Mutating a minibinder against a Trypanosoma membrane protein

An arginine stands out on the target, a membrane protein from Trypanosoma, where it places a positive charge beside a largely hydrophobic helical surface. An 88-residue minibinder covers this site with two helices.

Target sequence, possibly a single domain of the protein: MPTEKNPLLTAAASSGLIGVVAGAFGVHYLRDRLTAAKLSSWTSAVQFNLIHSAAQLAVIALLNREDPQTPAAKHLNRASQLMLTGTVLFSGSIYALCLGVLPKVMGPLTPIGGISLMLGWISAALAGL

Starting binder sequence: DLSNLSKDTKLEILDDLITIIFLVAAYKSHNKVLKKYEKELEKNKGKDKKKEKDAKESIIARKIVQAIIVIYISYNIYEIITILKENL

In silico complex, binder last:
């Protein structure tokens, strides 16, 4: 039997791994190198990263139980992609901002990431209707 | 005749419409910030080279983000049009 690939699962798990690594990096390295405000932002970014990685995995588990042709599968697939994109833009931009990397580009990306996360939850809710 | 659309089709359109509404709000929010930087550029033009450069870079970053927003808005509009053509 051919082996099926699941790139959404791989992406969600990789996002979770990055969140754990970022959390460890914050505790072991950044605690003494960032201002209190930046460390607080970093910690929030880790929290959102981990929560929405878990949300992505849950959405993917629900998606895998659906026939791909159903409307619910469409909403769940959209939700997974929006949550992934939102995690990368929201938490990724905050990580970069805390490290002083490209702040003029990363600043605008944070609220776009937040919107993407909100739209992901909305799409997941619509799958239940 | 929109009343003939199934519940599931209406929910697909609703998902796209909500997305467009959020993206339009994001565009308007970035546009307000963009206009503030444009005023700051005029204020500091020829007076403070560092502040002038910082304003120019911020304007470019915001315009890039707005272009991405417009592309995604256009995609969702296209999806709605396609759904209507297939079901009407």
């Amino acid at each position: 039997m051919p082996t099926e690939k699941n790139p959404l699962l791989t992406a969600a798990a990789s996002s979770g791994l990055i969140g754990v690594v970022a959390g460890a990096f914050g505790v072991h390295y950044l605690r003494d190198r960032l201002t209190a405000a930046k460390l607080s932002s970093w910690t929030s970014a880790v929290q959102f990263n981990l929560i929405h990685s878990a949300a992505q995995l849950a959405v993917i588990a629900l998606l895998n139980r659906e026939d791909p042709q159903t409307p619910a599968a469409k909403h769940l697939n959209r939700a997974s992609q929006l949550m992934l994109t939102g995690t990368v833009l929201f938490s990724g931009s905050i990580y970069a901002l805390c490290l002083g990397v490209l702040p003029k580009v990363m600043g605008p990306l944070t609220p776009i990431g937040g919107i993407s996360l909100m739209l992901g939850w909305i799409s997941a809710a619509l799958a239940g209707l | 005749d929109l009343s003939n659309l199934s519940k599931d089709t209406k929910l697909e359109i609703l998902d796209d419409l909500i997305t467009i509404i959020f993206l339009v709000a994001a565009y308007k929010s970035h546009n307000k910030v963009l206009k503030k930087y444009e005023k700051e550029l005029e204020k500091n033009k020829g007076k403070d080279k560092k502040k002038e450069k910082d304003a120019k870079e911020s304007i470019i970053a915001r315009k890039i983000v707005q272009a991405i927003i417009v592309i995604y808005i256009s995609y969702n509009i296209y999806e709605i049009i396609t759904i209507l053509k297939e079901n009407l």

Every structure and effect on binding here is a computational estimate, plausible perhaps, but never measured. Each design is compared with the reference, the best design so far, which is initially the starting binder. Mutations always belong to the binder.

The first design combines D15L and T19F in helix 1. D15 forms a salt bridge with target R78, hydrogen bonds to target H75 and S123, and touches target L126. T19 hydrogen bonds to the same arginine and rests against target L119. Predicted affinity falls, and no reliable binding pose emerges. Stripping polar partners from the arginine is a likely cause, though the two mutations cannot be separated.

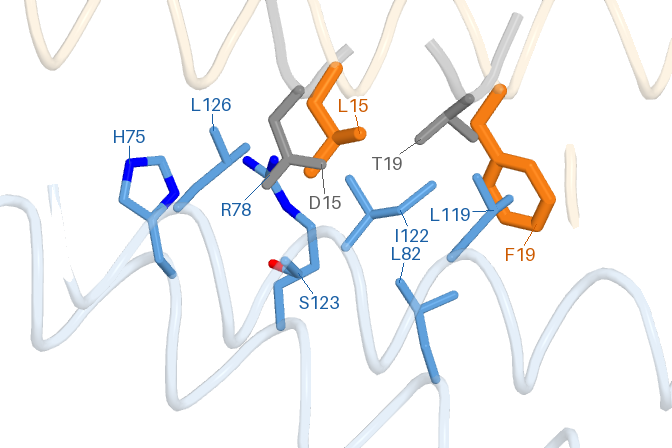
D15L and T19F near target H75, R78, L119 and S123, with old side chains gray, new ones orange and target residues blue. Each close-up shows one of several predicted models, with close polar atoms joined by dashes; the text follows the consensus of the predictions, so the two can differ.

Next come E12T in helix 1 and E57L in helix 2, replacing glutamates that form salt bridges with target K74 and K104, respectively. The design underperforms badly in silico and cannot be placed with confidence. Either lost charge pair could be responsible, as could either new side chain.

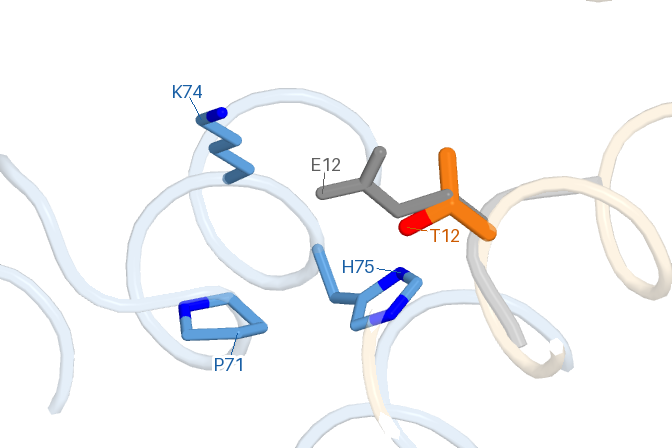
E12T beside target P71, K74 and H75.

D15T changes only the aspartate that sits among target H75, R78 and S123. Predicted affinity drops sharply, leaving the pose uncertain. Threonine can hydrogen bond, but it is neutral and branched, and probably cannot reproduce the aspartate's network.

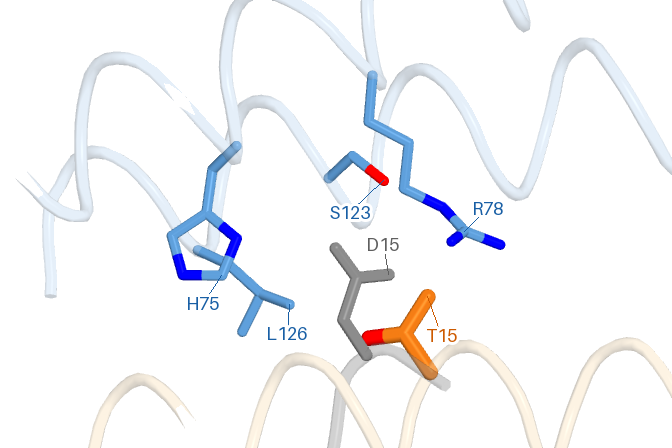
D15T among target H75, R78, S123 and L126.

L11T replaces a helix 1 leucine that leans on L129, in a target loop. The mutation is predicted to be neutral and is not kept. Threonine still touches that leucine and adds a hydrogen bond to target H75, perhaps offsetting its smaller hydrophobic surface.

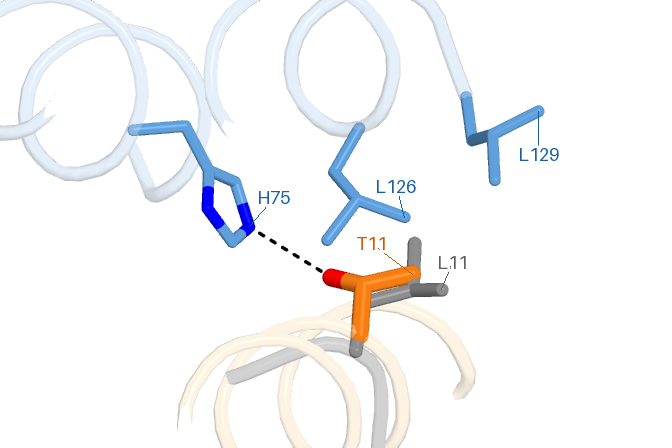
L11T with target H75, L126 and L129.

D15E lengthens the acidic partner of target R78 by one methylene group. This design is far inferior by the score and has no dependable pose. Because the charge is preserved, the reach and orientation of the carboxylate appear to matter too.

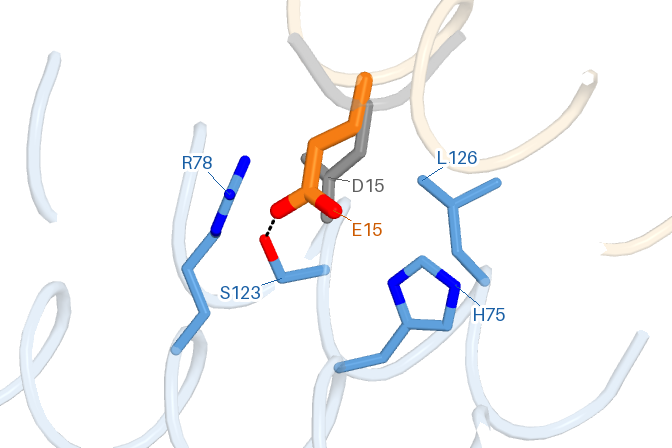
D15E with target H75, R78, S123 and L126.

In helix 2, V65E replaces a valine lying against target P108 and I112. It is predicted to impair binding severely, and the complex is no longer modelled with confidence. A carboxylate on this nonpolar patch would presumably shed water without gaining a partner.

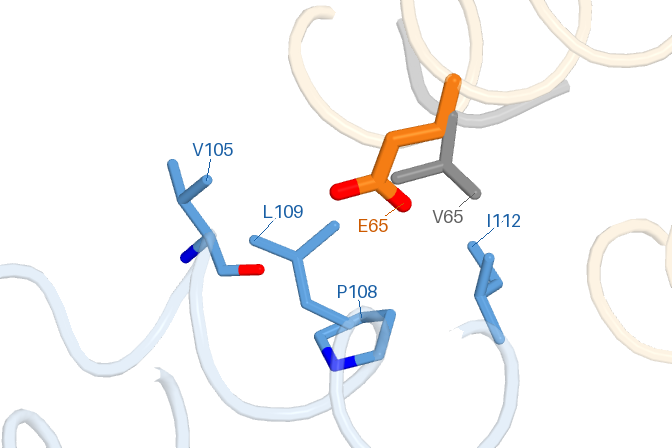
V65E facing target V105, P108, L109 and I112.

F22W enlarges the helix 1 aromatic residue that nestles among target I115, M118, L119 and I122. Predicted affinity falls steeply, with no convincing pose. Tryptophan suits hydrophobic surroundings in general, but its rigid double ring may be too large here.

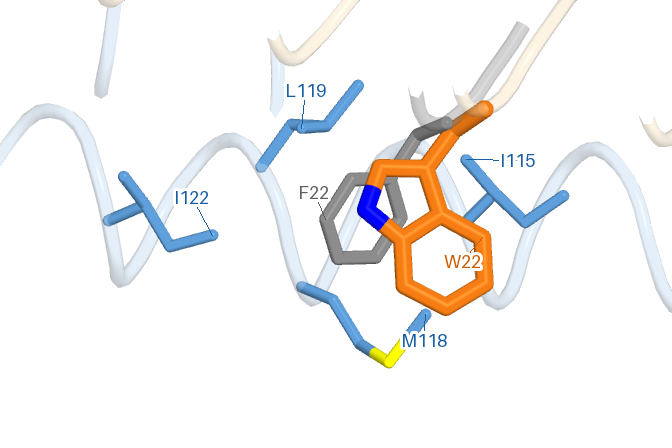
F22W among target I115, M118, L119 and I122.

Another design pairs F22M, at that same patch, with S58N in helix 2, where the serine only grazes target K104. It outperforms the reference in silico, and both mutations are carried forward. M22 keeps target I115, M118 and L119 but loses I122. N58 settles against target K104, while binder D54 retains only its salt bridge there, and binder Y72 reaches target L82. Methionine's flexibility or asparagine's longer reach could explain the gain, but neither is tested alone.

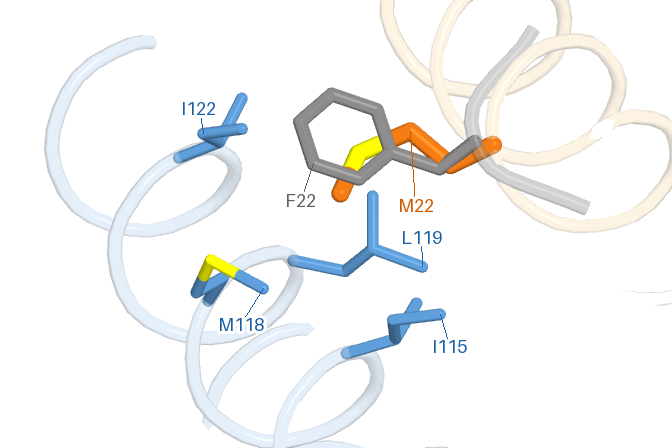
F22M with target I115, M118, L119 and I122.

D15Q and A61E follow. The first replaces the acid paired with target R78, and the second a helix 2 alanine tucked against target K104 and V105. Together they are predicted to be strongly deleterious, and no trustworthy pose results. A lost salt bridge, crowding at the alanine's position, or both may be at work.

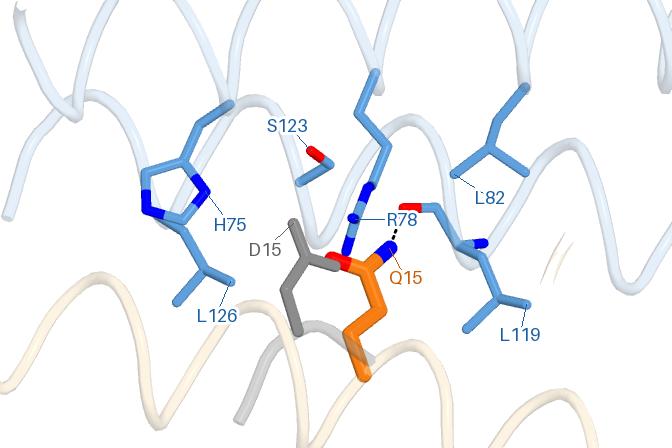
D15Q near target H75, R78, S123 and L126.

D15L returns, now with D54E in helix 2. The original aspartates form salt bridges with target R78 and K104, respectively. The design underperforms by a wide margin in silico, and its placement is unresolved. Earlier results cast suspicion on D15L, although a cost from D54E cannot be excluded.

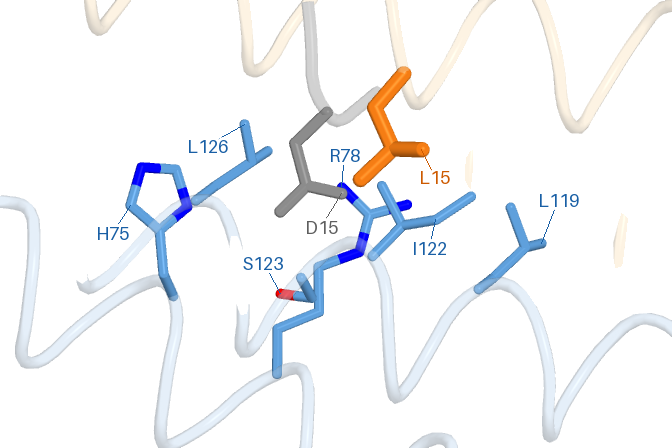
D15L near target H75, R78, S123 and L126.

E12L puts a hydrophobic side chain in place of the glutamate paired with target K74. Predicted affinity rises greatly, making this the new reference. L12 lies against target K74 and H75, and binder Y72 gains a hydrogen bond to target S116. Lysine has a long hydrocarbon stem, and covering it and the neighboring histidine ring may be worth more than a salt bridge that competes with water.

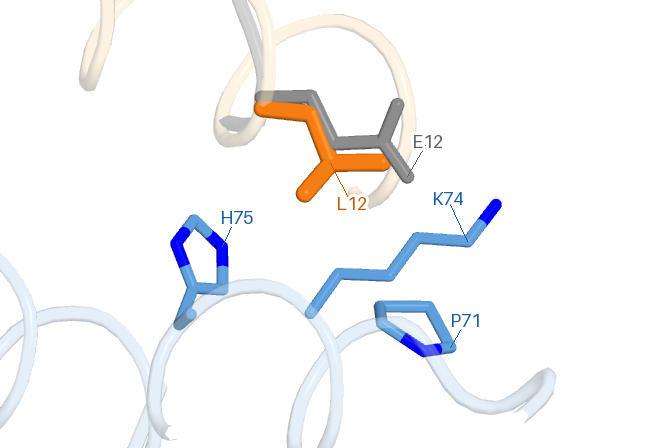
E12L beside target P71, K74 and H75.

A61N swaps the alanine touching target K104 and V105 for a larger, polar residue. It is predicted to impair binding. Asparagine makes only glancing contact with either, while binder V65 loses target P108 and L109, and binder Y72 loses target L82. A small side chain seems to let helix 2 sit close.

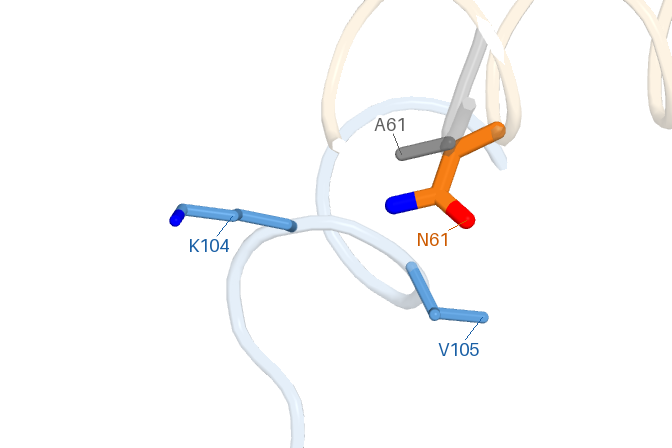
A61N with target K104 and V105.

Early in helix 1, D8M replaces an aspartate resting on target P71. The result is markedly inferior by the score, with no reliable pose. The aspartate's modest contact does not explain so large an effect.

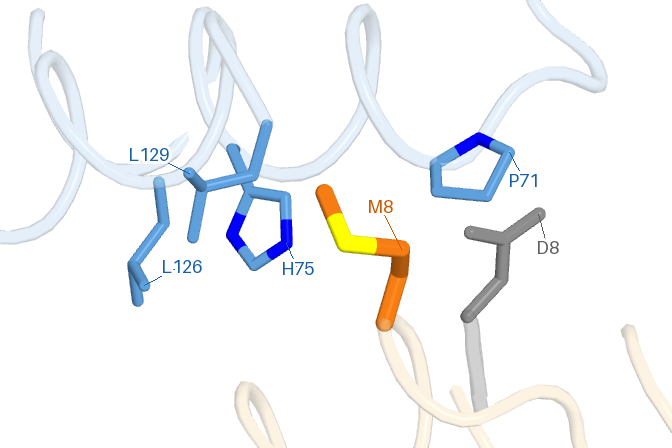
D8M near target P71, H75, L126 and L129.

T19I and H30I introduce two isoleucines into helix 1. T19 hydrogen bonds to target R78 and touches L119, while H30 hydrogen bonds to the backbone of target P108 and touches I112. Predicted affinity falls. I19 contacts the same residues but cannot make the hydrogen bond, I30 scarcely reaches the target, and contacts along helix 2 rearrange. The loss of either polar interaction could contribute.

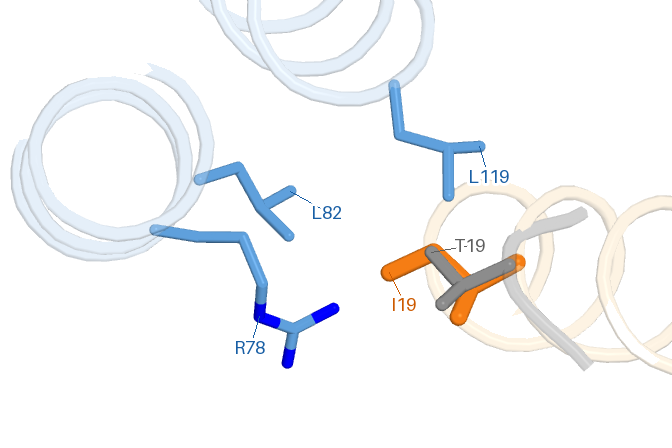
T19I with target R78, L82 and L119.

D15Q is now tried alone, placing a neutral amide where aspartate engages target H75, R78 and S123. It underperforms in silico. Glutamine hydrogen bonds to target R78, S123 and the backbone of L119, but lacks the salt bridge and the bond to target H75. Binder T19 also loses its bond to the arginine, and binder L11 and I18 lose hydrophobic contacts. Taken with the other substitutions here, this suggests a need for both short length and negative charge.

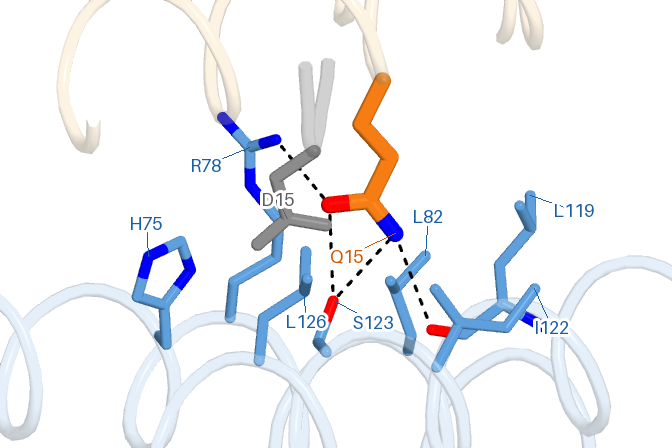
D15Q among target H75, R78, L119 and S123.

M22F restores phenylalanine where methionine meets target I115, M118 and L119. Predicted affinity is essentially unchanged, so methionine stays. The ring contacts target M118 and L119, and binder Y72 picks up target T85. This hints that S58N mattered in the earlier pair, although E12L has since changed the background.

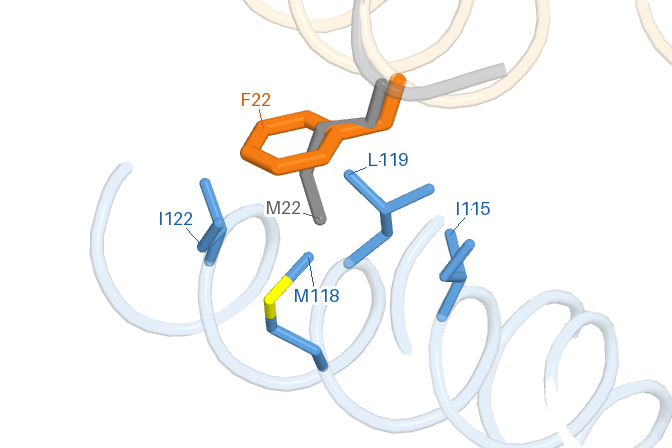
M22F with target I115, M118, L119 and I122.

T19S removes a methyl group from the threonine that hydrogen bonds to target R78 and touches L119. The mutation is predicted to be beneficial and is kept. Serine preserves both interactions. Binder L23 now meets target L119, binder I64 meets target V105, and binder Y72 trades contact with target L82 for a hydrogen bond to T85, while binder H30 loses its contacts. Keeping the hydroxyl with less bulk may let the helices settle more favorably.

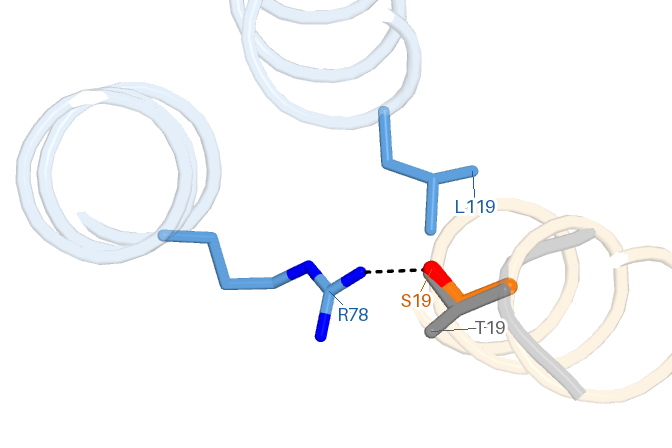
T19S with target R78 and L119.

The best design overall carries E12L, T19S, F22M and S58N. It far outperforms the starting binder in silico, and its interface is predicted with confidence.

Final binder sequence: DLSNLSKDTKLLILDDLISIIMLVAAYKSHNKVLKKYEKELEKNKGKDKKKEKDAKENIIARKIVQAIIVIYISYNIYEIITILKENL

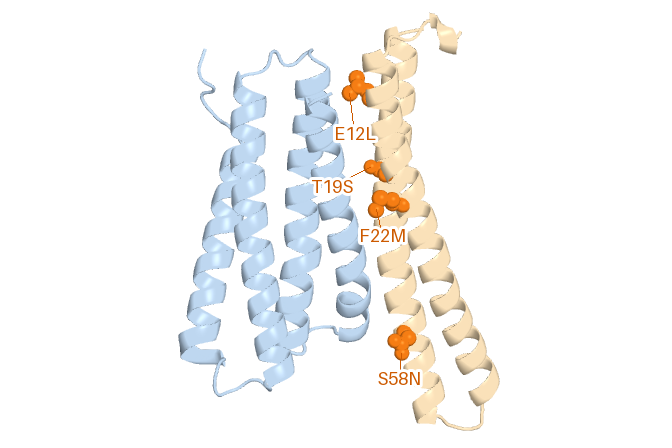
The whole final complex, with the target pale blue, the binder pale orange and side chains that differ from the start as orange spheres.

The predictions favor a binder that surrounds target R78 with polar partners. Binder D15 is central, supported by a small hydroxyl side chain at position 19, preferably serine. Binder D16, N76 and E79 also engage the arginine, though they go untested. Nearby, the predictions favor leucine at binder position 12 against target K74 and H75, retention of aspartate at 8, and methionine or phenylalanine at 22 against target M118 and L119. Binder position 11 accepts leucine or threonine.

Along helix 2, the favored design keeps a small A61 and a hydrophobic V65. Binder D54, E57 and N58 gather around target K104, and binder Y72 hydrogen bonds to target T85 and S116, although their individual contributions are not isolated. The predictions argue against replacing binder D15, even with glutamate, and against methionine at 8, tryptophan at 22, larger polar residues at 61 and a negative charge at 65.